# Designing a minibinder against the strand edge of a Flavobacteriaceae RNA-binding protein

An exposed β-strand edge poses a double problem: a binder must satisfy its backbone hydrogen bonds while accommodating the greasy and charged side chains around it. Here the edge belonged to an RNA-binding protein (possibly one domain of it) from unclassified Flavobacteriaceae.

Target sequence: MKPTPAIDAFWKRFLKSHGISNHPCPVVFYFCDNRHDADTCAALVVAGIKQATAPSQWWFDKHKEALPRIGEYSVITNWSGEPQAVIQTAAVMVVPFGQVDAAFAYAEGEGDRSLAEWQRVHRSYYAREIGCNESKITNEFKVVCHRFRCIFSD

Starting 84-residue minibinder: GTISFFAKKANGPFYVTIEYDEDGNVLLLKLDKVDELPEDYPSDVKKQTYKVPGLKVEYELLSENKLRITATNKDGDEEIYTLS

A model of the two together, with the target as the first chain:
């Protein structure tokens, strides 16, 4: 997503508030694939409840995007592209779907925060993203387990 | 920099890759399911240590399906990954 004037202004408010003199505006994104979920997830990040996200490795490969790295900043928007939070990457694990554990599912902070619900929701999500049957989202399907901290909102 | 090694737990062997920077700060970990371990992989290994300049990586099998991977840089900073 390209930075808008609103995103750029938000990023500069973050830099000033944290005493950072020069840093280019980072990767900007919203969560999920619809307005309701994107807006809900952004609010959960601001509340400190959502501390992780799990995009597919397939998405990064398809779009030729670099994986997140520990220490990197990102700007989270809502569905409409309005800036909501600055997050900083705390951990990145690229693992098979079957290796995602309950601690990560809890950190993602969605639904009832259980591993079982996480698996059901994410298998459905990845299948929609790729355009395949859910049976193709096997335990070997690669998931990017991206942990982060919300470090700024206003 | 990268370091890669095989790891075994009850639900199958894995190939682990850790990416790190010049100061030994871990950037990410990748875990790949593999079909088989090398022929000479020890059958009873519960702990293994790997060293590269600036980073020590320790693999420990905590239970039949639970691995702990600890990456320690020269300053003593640790990144710990638990796989179950």
């Amino acid at each position: 997503m390209k930075p808008t004037p609103a995103i750029d202004a938000f990023w500069k408010r973050f830099l000033k508030s944290h005493g950072i003199s020069n840093h280019p505006c980072p990767v900007v994104f919203y969560f999920c694939d619809n307005r309701h979920d994107a807006d809900t997830c952004a609010a959960l990040v601001v509340a400190g409840i959502k501390q992780a996200t799990a995009p597919s490795q397939w998405w990064f490969d398809k779009h030729k995007e670099a994986l997140p790295r520990i220490g990197e900043y990102s700007v989270i928007t809502n569905w409409s592209g309005e800036p909501q939070a600055v997050i900083q990457t705390a951990a990145v694990m690229v693992v098979p779907f079957g290796q995602v554990d309950a601690a990560f599912a809890y950190a993602e902070g969605e639904g009832d925060r259980s591993l079982a619900e996480w698996q059901r929701v994410h298998r459905s999500y990845y299948a929609r993203e790729i355009g395949c049957n859910e049976s193709k989202i096997t335990n070997e399907f690669k998931v990017v387990c991206h942990r982060f901290r919300c470090i700024f909102s206003d | 920099g990268t370091i890669s090694f095989f790891a075994k737990k009850a639900n199958g062997p894995f190939y682990v890759t850790i990416e790190y920077d010049e100061d030994g700060n871990v950037l990410l970990l990748k875990l790949d399911k593999v079909d088989e371990l090398p022929e000479d992989y020890p059958s009873d290994v519960k702990k293994q240590t790997y060293k590269v300049p600036g980073l020590k990586v320790e693999y420990e099998l905590l239970s039949e399906n639970k691995l702990r991977i600890t990456a320690t840089n020269k300053d003593g900073d640790e990144e710990i990954y638990t796989l179950s």

All structures and binding changes came from computational modelling of the interface, not from measurement.

Initially, the binder's third strand paired with the backbone of target Ile70, Val92 and Val94. In each round, a script changed the template, meaning the best design so far. Residues belong to the binder unless marked as the target's.

## Round 1: Asn11Ser and Glu19Asp

Loop residue Asn11 grazed target Gln99, while Glu19 in strand 2 formed a salt bridge with target Arg69. The predicted effect on binding was unfavorable. The variant could not be placed reliably. Aspartate may have been too short for the bridge, although the changes were not separated.

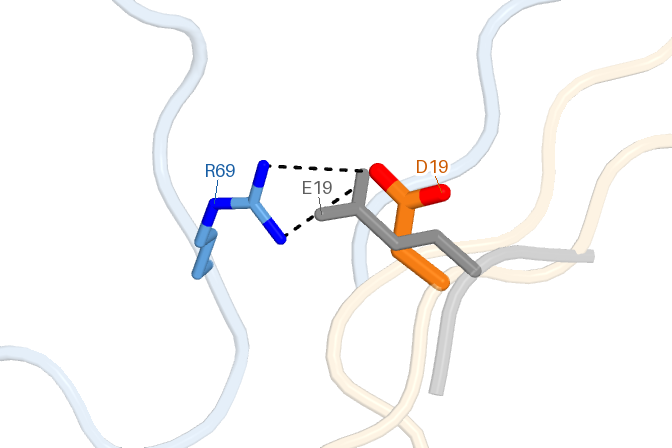
Glu19Asp beside target Arg69, with the old side chain gray, the new one orange and the target blue. The close-ups each come from a single predicted structure, whose polar contacts are dashed; the text counts only contacts that most of the models share.

## Round 2: Tyr15Lys

Tyr15, in strand 2, had no persistent target contact. Modelled binding deteriorated relative to the template. No dependable pose emerged, and contacts did not explain the loss; perhaps the ring supported the binder's fold.

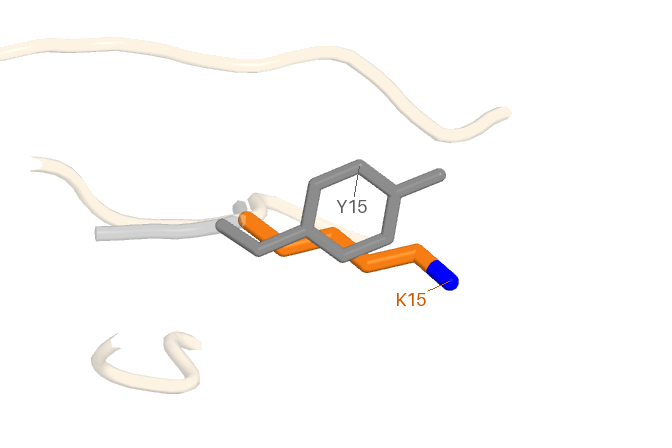
Tyr15Lys, with no target residue near enough to draw.

## Round 3: Phe14Arg and Leu31Ala

Phe14 in strand 2 rested against target Gln99. Leu31 in strand 3 paired with target Val94 and touched target Val95, Pro96 and Gln99. Afterward, the binder was expected to bind more loosely. Its placement was uncertain, possibly because both changes removed hydrophobic surface from one patch.

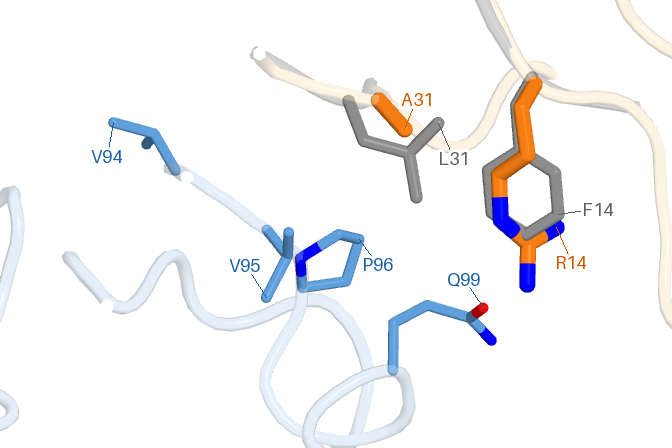
Leu31Ala and Phe14Arg laid onto the earlier pose, with target Val94, Val95, Pro96 and Gln99.

## Round 4: Leu27Phe and Leu83Ile

Leu27 in strand 3 lay against target Arg69 and paired with target Ile70; Leu83 in strand 7 touched target Met93. With these changes introduced, predicted affinity fell. No trustworthy complex resulted. Both replacements were hydrophobic, suggesting that shape mattered at one or both positions.

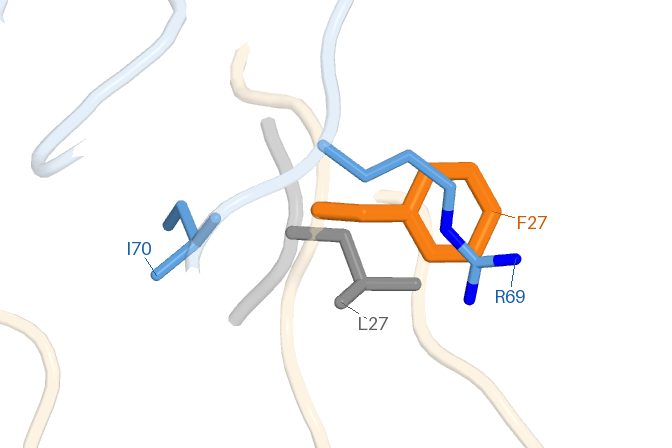
Leu27Phe beside target Arg69 and Ile70.

## Round 5: Phe6Tyr, Lys30Glu and Tyr41Phe

Lys30 in strand 3 leaned on target Val94, whereas Phe6 (strand 1) and Tyr41 (a loop) had no lasting target contacts. By the model's reckoning, this variant was a stronger binder, and it became the template. Glu30 kept that contact and added a salt bridge to target Lys142. The bridge may have helped, but indirect effects from the other changes were also possible.

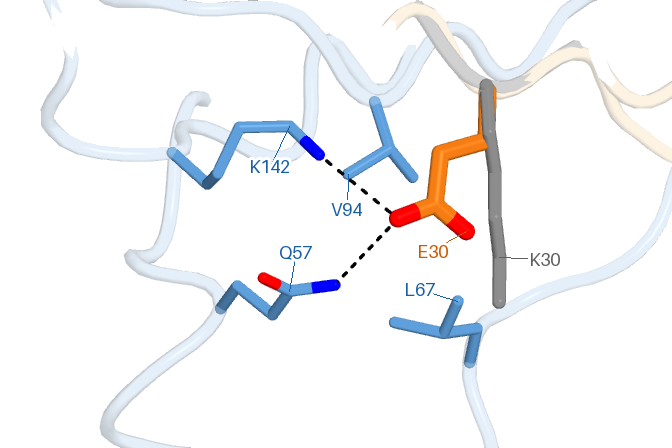
Lys30Glu with target Gln57, Leu67, Val94 and Lys142.

## Round 6: Leu31Ala and Leu83Ala

Leu31 had its earlier contacts plus a backbone hydrogen bond to target Lys142, and Leu83 still met target Met93. The computed effect on binding was strongly unfavorable. The model found no convincing arrangement, probably because methyl groups could not cover the surface the leucines had.

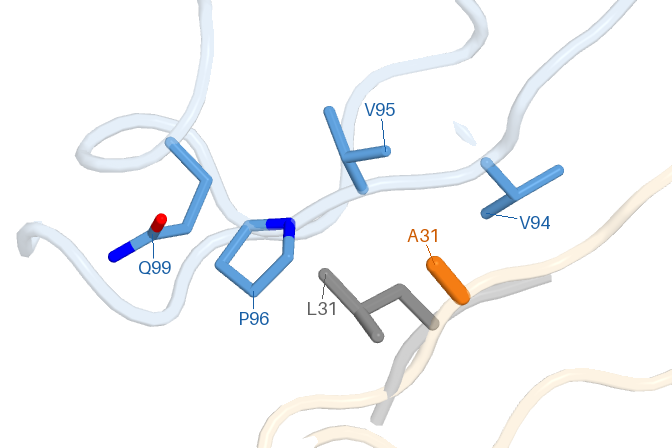
Leu31Ala with target Val94, Val95, Pro96 and Gln99.

## Round 7: Asn11Thr and Leu29Met

Asn11 only brushed target Gln99, while Leu29 in strand 3 made backbone hydrogen bonds with target Val92 and Val94. Predicted binding improved, and both changes were carried forward. Thr11 hydrogen-bonded to target Gln99, and Met29 kept the pairing while touching target Met93, a contact leucine also made in some other designs. Either change could have been responsible.

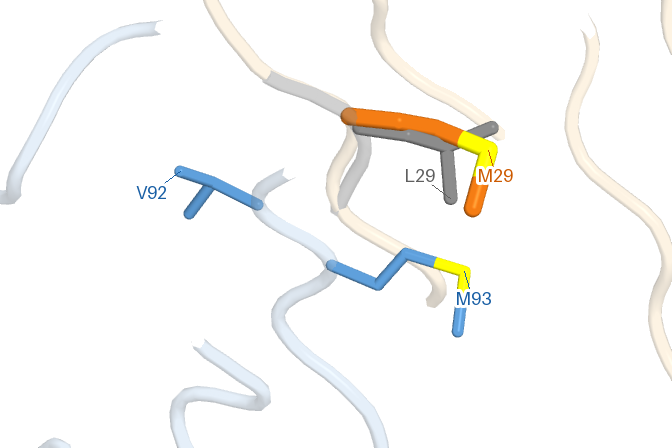
Leu29Met beside target Val92 and Met93.

## Round 8: Glu19Lys and Glu79Val

Glu19 bridged to target Arg69, and Glu79 in strand 7 touched target Ile70. After these changes, looser binding was predicted. Val79 kept its contact, but Lys19 and Leu28 both lost target Arg69. New contacts from Val26, Tyr81 and Ser84 did not compensate. Putting a positive charge near arginine was the likely problem.

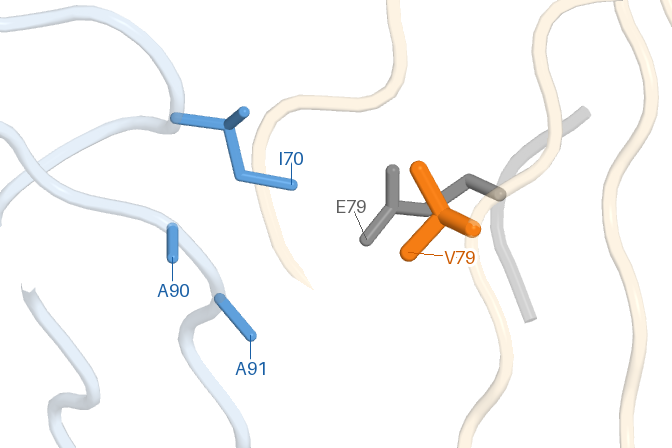
Glu79Val with target Ile70, Ala90 and Ala91.

## Round 9: Leu27Asp

Leu27 contacted target Arg69 and the backbone of target Ile70. With aspartate introduced, computed affinity fell. Asp27 retained both contacts but formed no salt bridge, and Leu28 lost touch with target Arg69. Leucine may have better suited the arginine's hydrocarbon stem.

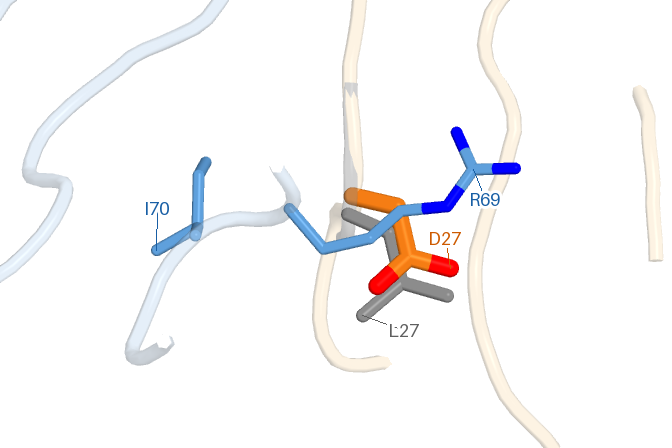
Leu27Asp beside target Arg69 and Ile70.

## Round 10: Glu19Asn, Leu28Asp and Tyr81Phe

Glu19 held target Arg69, Leu28 in strand 3 nestled among target Leu67, Arg69 and Val92, and Tyr81 in strand 7 touched target Met93. The model judged this variant a weaker binder. Asn19 disengaged, Asp28 kept only target Val92, and Phe81 stayed against the methionine. Losing the bridge, the hydrophobic cover or both plausibly explained it.

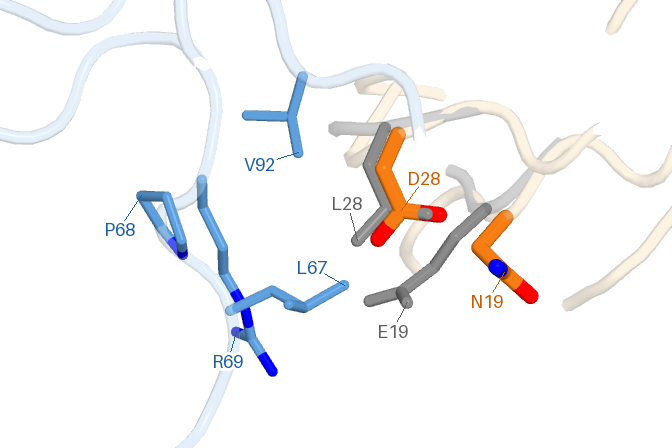
Leu28Asp and Glu19Asn with target Leu67, Pro68, Arg69 and Val92.

## Round 11: Tyr81Phe

Tyr81, against target Met93, was now changed alone. The predicted effect was favorable, and Phe81 joined the template. The ring kept its contact, while Ser84 gained one with target Asp101. Removing the hydroxyl probably suited this nonpolar spot, a benefit apparently masked by the other changes in round 10.

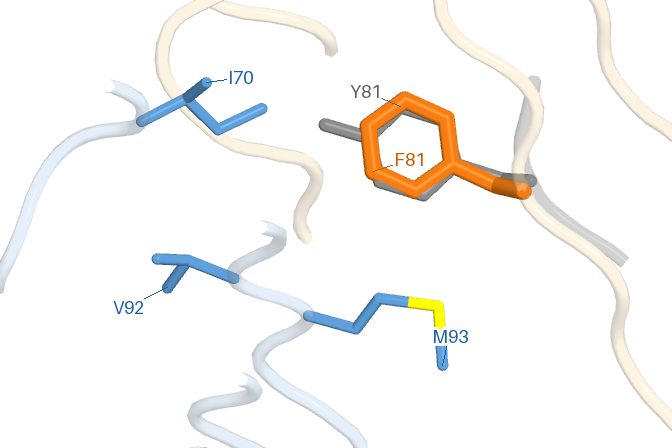
Tyr81Phe with target Ile70, Val92 and Met93.

## Round 12: Ala7Val

Ala7 in strand 1 had no regular partner on the target. Modelled binding held about steady, and the template was retained. Valine found no partner either, so its added bulk presumably mattered little.

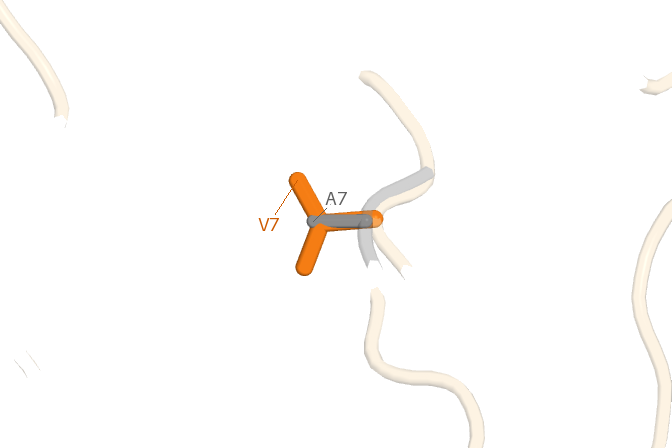
Ala7Val, with no target residue within drawing range.

## Round 13: Pro42Asp

Loop residue Pro42 made no sustained target contact. Afterward, the binder was expected to bind much as before, and the change was dropped. Asp42 also stayed unengaged, which likely explained the indifference.

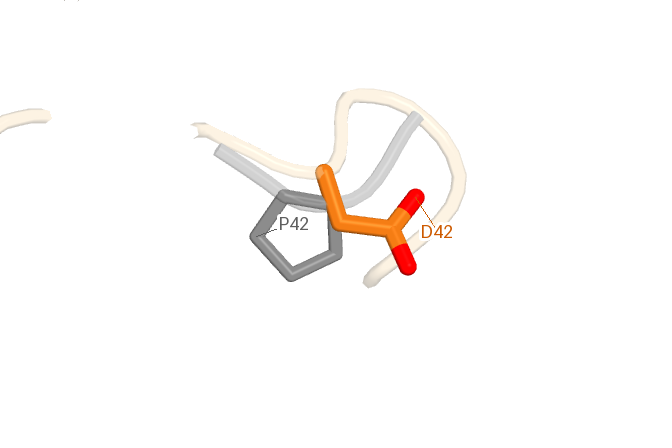
Pro42Asp, with no target residue close enough to show.

## Round 14: Phe81Arg and Leu83Phe

Both original side chains pressed against target Met93. With the pair replaced, predicted affinity fell sharply. No reliable pose remained. A charge on this greasy patch, crowding by the larger residue at 83, or both could have disrupted it.

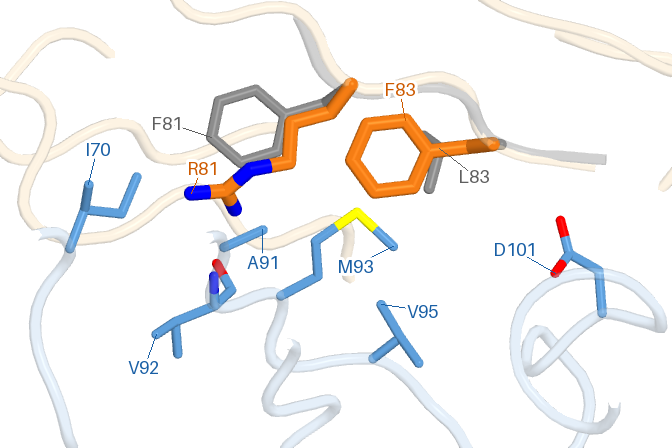
Phe81Arg and Leu83Phe laid onto the earlier pose, with target residues including Ile70, Met93, Val95 and Asp101.

## Round 15: Glu19Gln and Leu83Met

Glu19 paired with the charge of target Arg69, and Leu83 touched target Met93. By the model's estimate, this variant bound more weakly. Met83 kept its contact, but Gln19 only skimmed the arginine; Leu28 also lost target Arg69, and Leu31 lost target Pro96. Glutamine has glutamate's length, so the missing charge was a plausible cause.

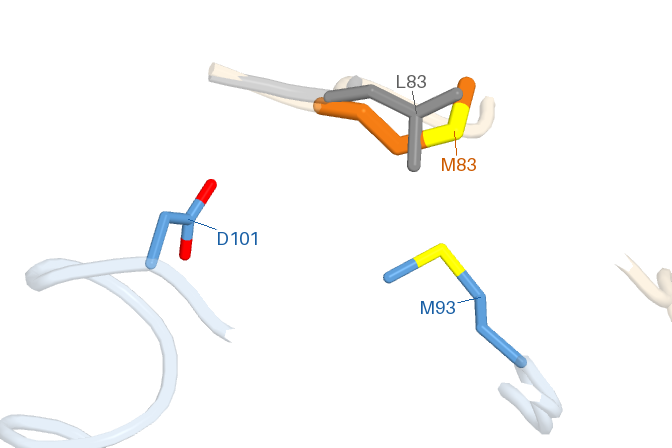
Leu83Met beside target Met93 and Asp101.

## Round 16: Pro13Lys

Pro13 in strand 2 had no consistent target contact. The computed effect on binding was favorable, and Lys13 was kept. It made no steady contact itself, but Lys33 gained a salt bridge with target Glu140. Replacing proline, which often distorts strands, may have let the sheet settle differently.

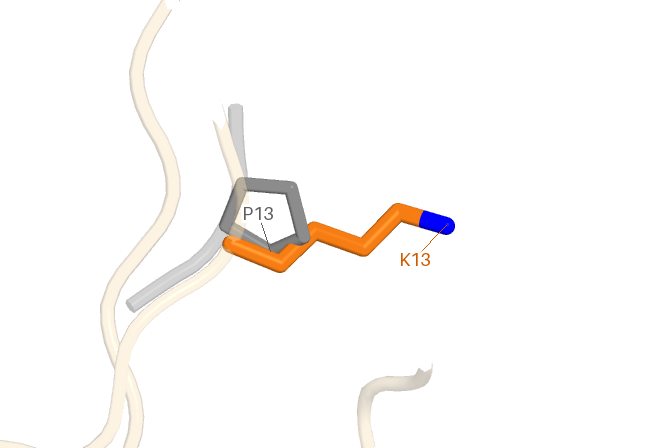
Pro13Lys, with no target residue near enough to appear.

## Round 17: Met29Leu, Leu31Val and Lys33His

Along strand 3, Met29 touched target Met93, Leu31 covered target Val95, Pro96 and Gln99, and Lys33 bridged to target Glu140. Predicted binding held roughly steady, so the template stayed.

Leu29 reproduced methionine's contacts. Val31 lost target Gln99 but gained a backbone hydrogen bond to target Lys142. His33 touched target Glu140 without bridging, and Glu79 lost target Ile70. Preserved strand pairing and hydrophobic character may have cushioned these shifts.

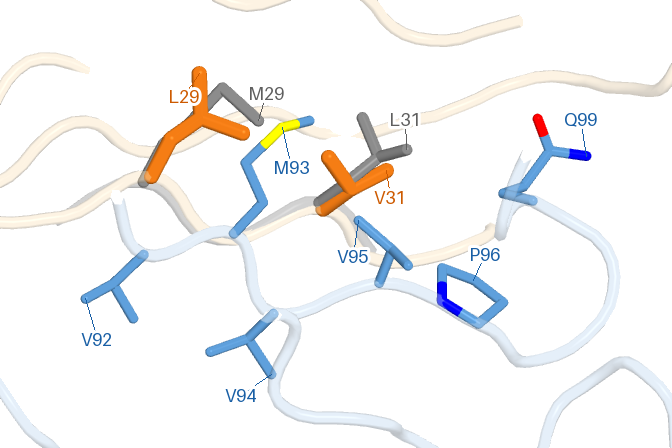
Leu31Val and Met29Leu along target Val92 through Pro96 and Gln99.

## Round 18: Glu30Lys and Gln48Lys

Glu30 touched target Val94 and bridged to target Lys142, while Gln48 in strand 4 had no stable target contact. After these changes, the binder was predicted to bind tighter, and both were kept.

Lys30 retained the valine contact without the bridge, Lys48 stayed unengaged, and Lys33 settled against target Glu140. Contacts did not clearly explain the gain, but the bridge from round 5 appeared dispensable.

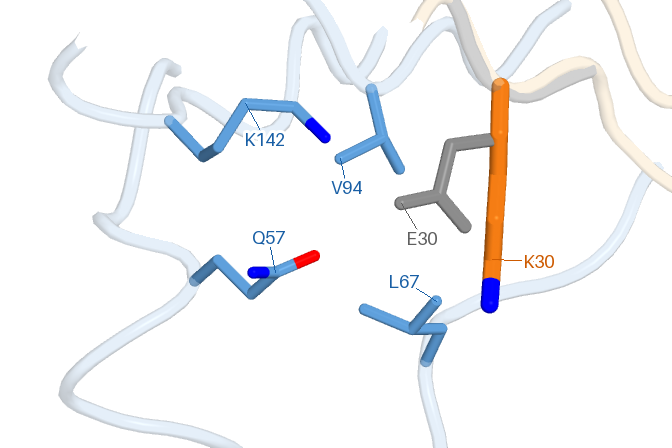
Glu30Lys with target Gln57, Leu67, Val94 and Lys142.

## The final design and what this target wants

Round 18 gave the best design, with far better predicted binding than the start and a confidently modelled interface. It carried Phe6Tyr, Asn11Thr, Pro13Lys, Leu29Met, Tyr41Phe, Gln48Lys and Tyr81Phe.

Final sequence: GTISFYAKKATGKFYVTIEYDEDGNVLLMKLDKVDELPEDFPSDVKKKTYKVPGLKVEYELLSENKLRITATNKDGDEEIFTLS

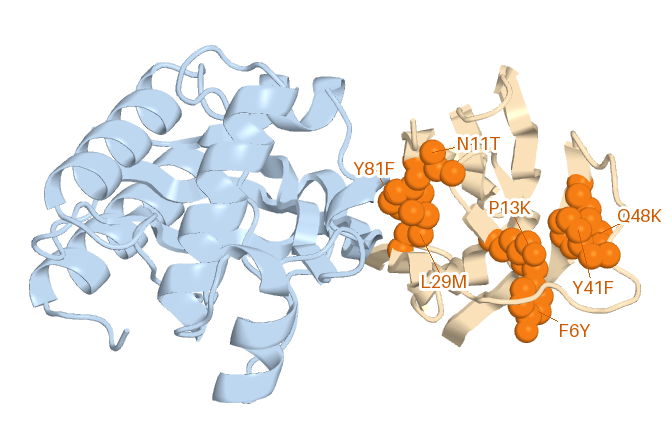
The final complex, with the target pale blue, the binder pale orange and side chains differing from the start as orange spheres.

The predictions favored a largely aliphatic strand paired with target Ile70, Val92 and Val94: leucine at binder positions 27 and 28, methionine or leucine at 29, and leucine or possibly valine at 31. Position 30 accepted either charge. Against target Met93, they preferred phenylalanine to tyrosine at 81, supported by Leu83.

Around that core, they favored Glu19 opposite target Arg69. Every variant replacing Glu19 or Leu83 fared worse, although neither was changed alone. The final rim also placed Lys9, Thr11 and Phe14 at target Gln99, Asp32 at target Lys142, and Lys33 at target Glu140. Outside the direct contacts, lysine beat proline at 13, and tyrosine beat lysine at 15.

The predictions argued against aspartate at 27 and, on evidence from combined changes only, against aspartate at 28, alanine at 31, arginine at 81, and shortening, neutralizing or reversing the charge of Glu19.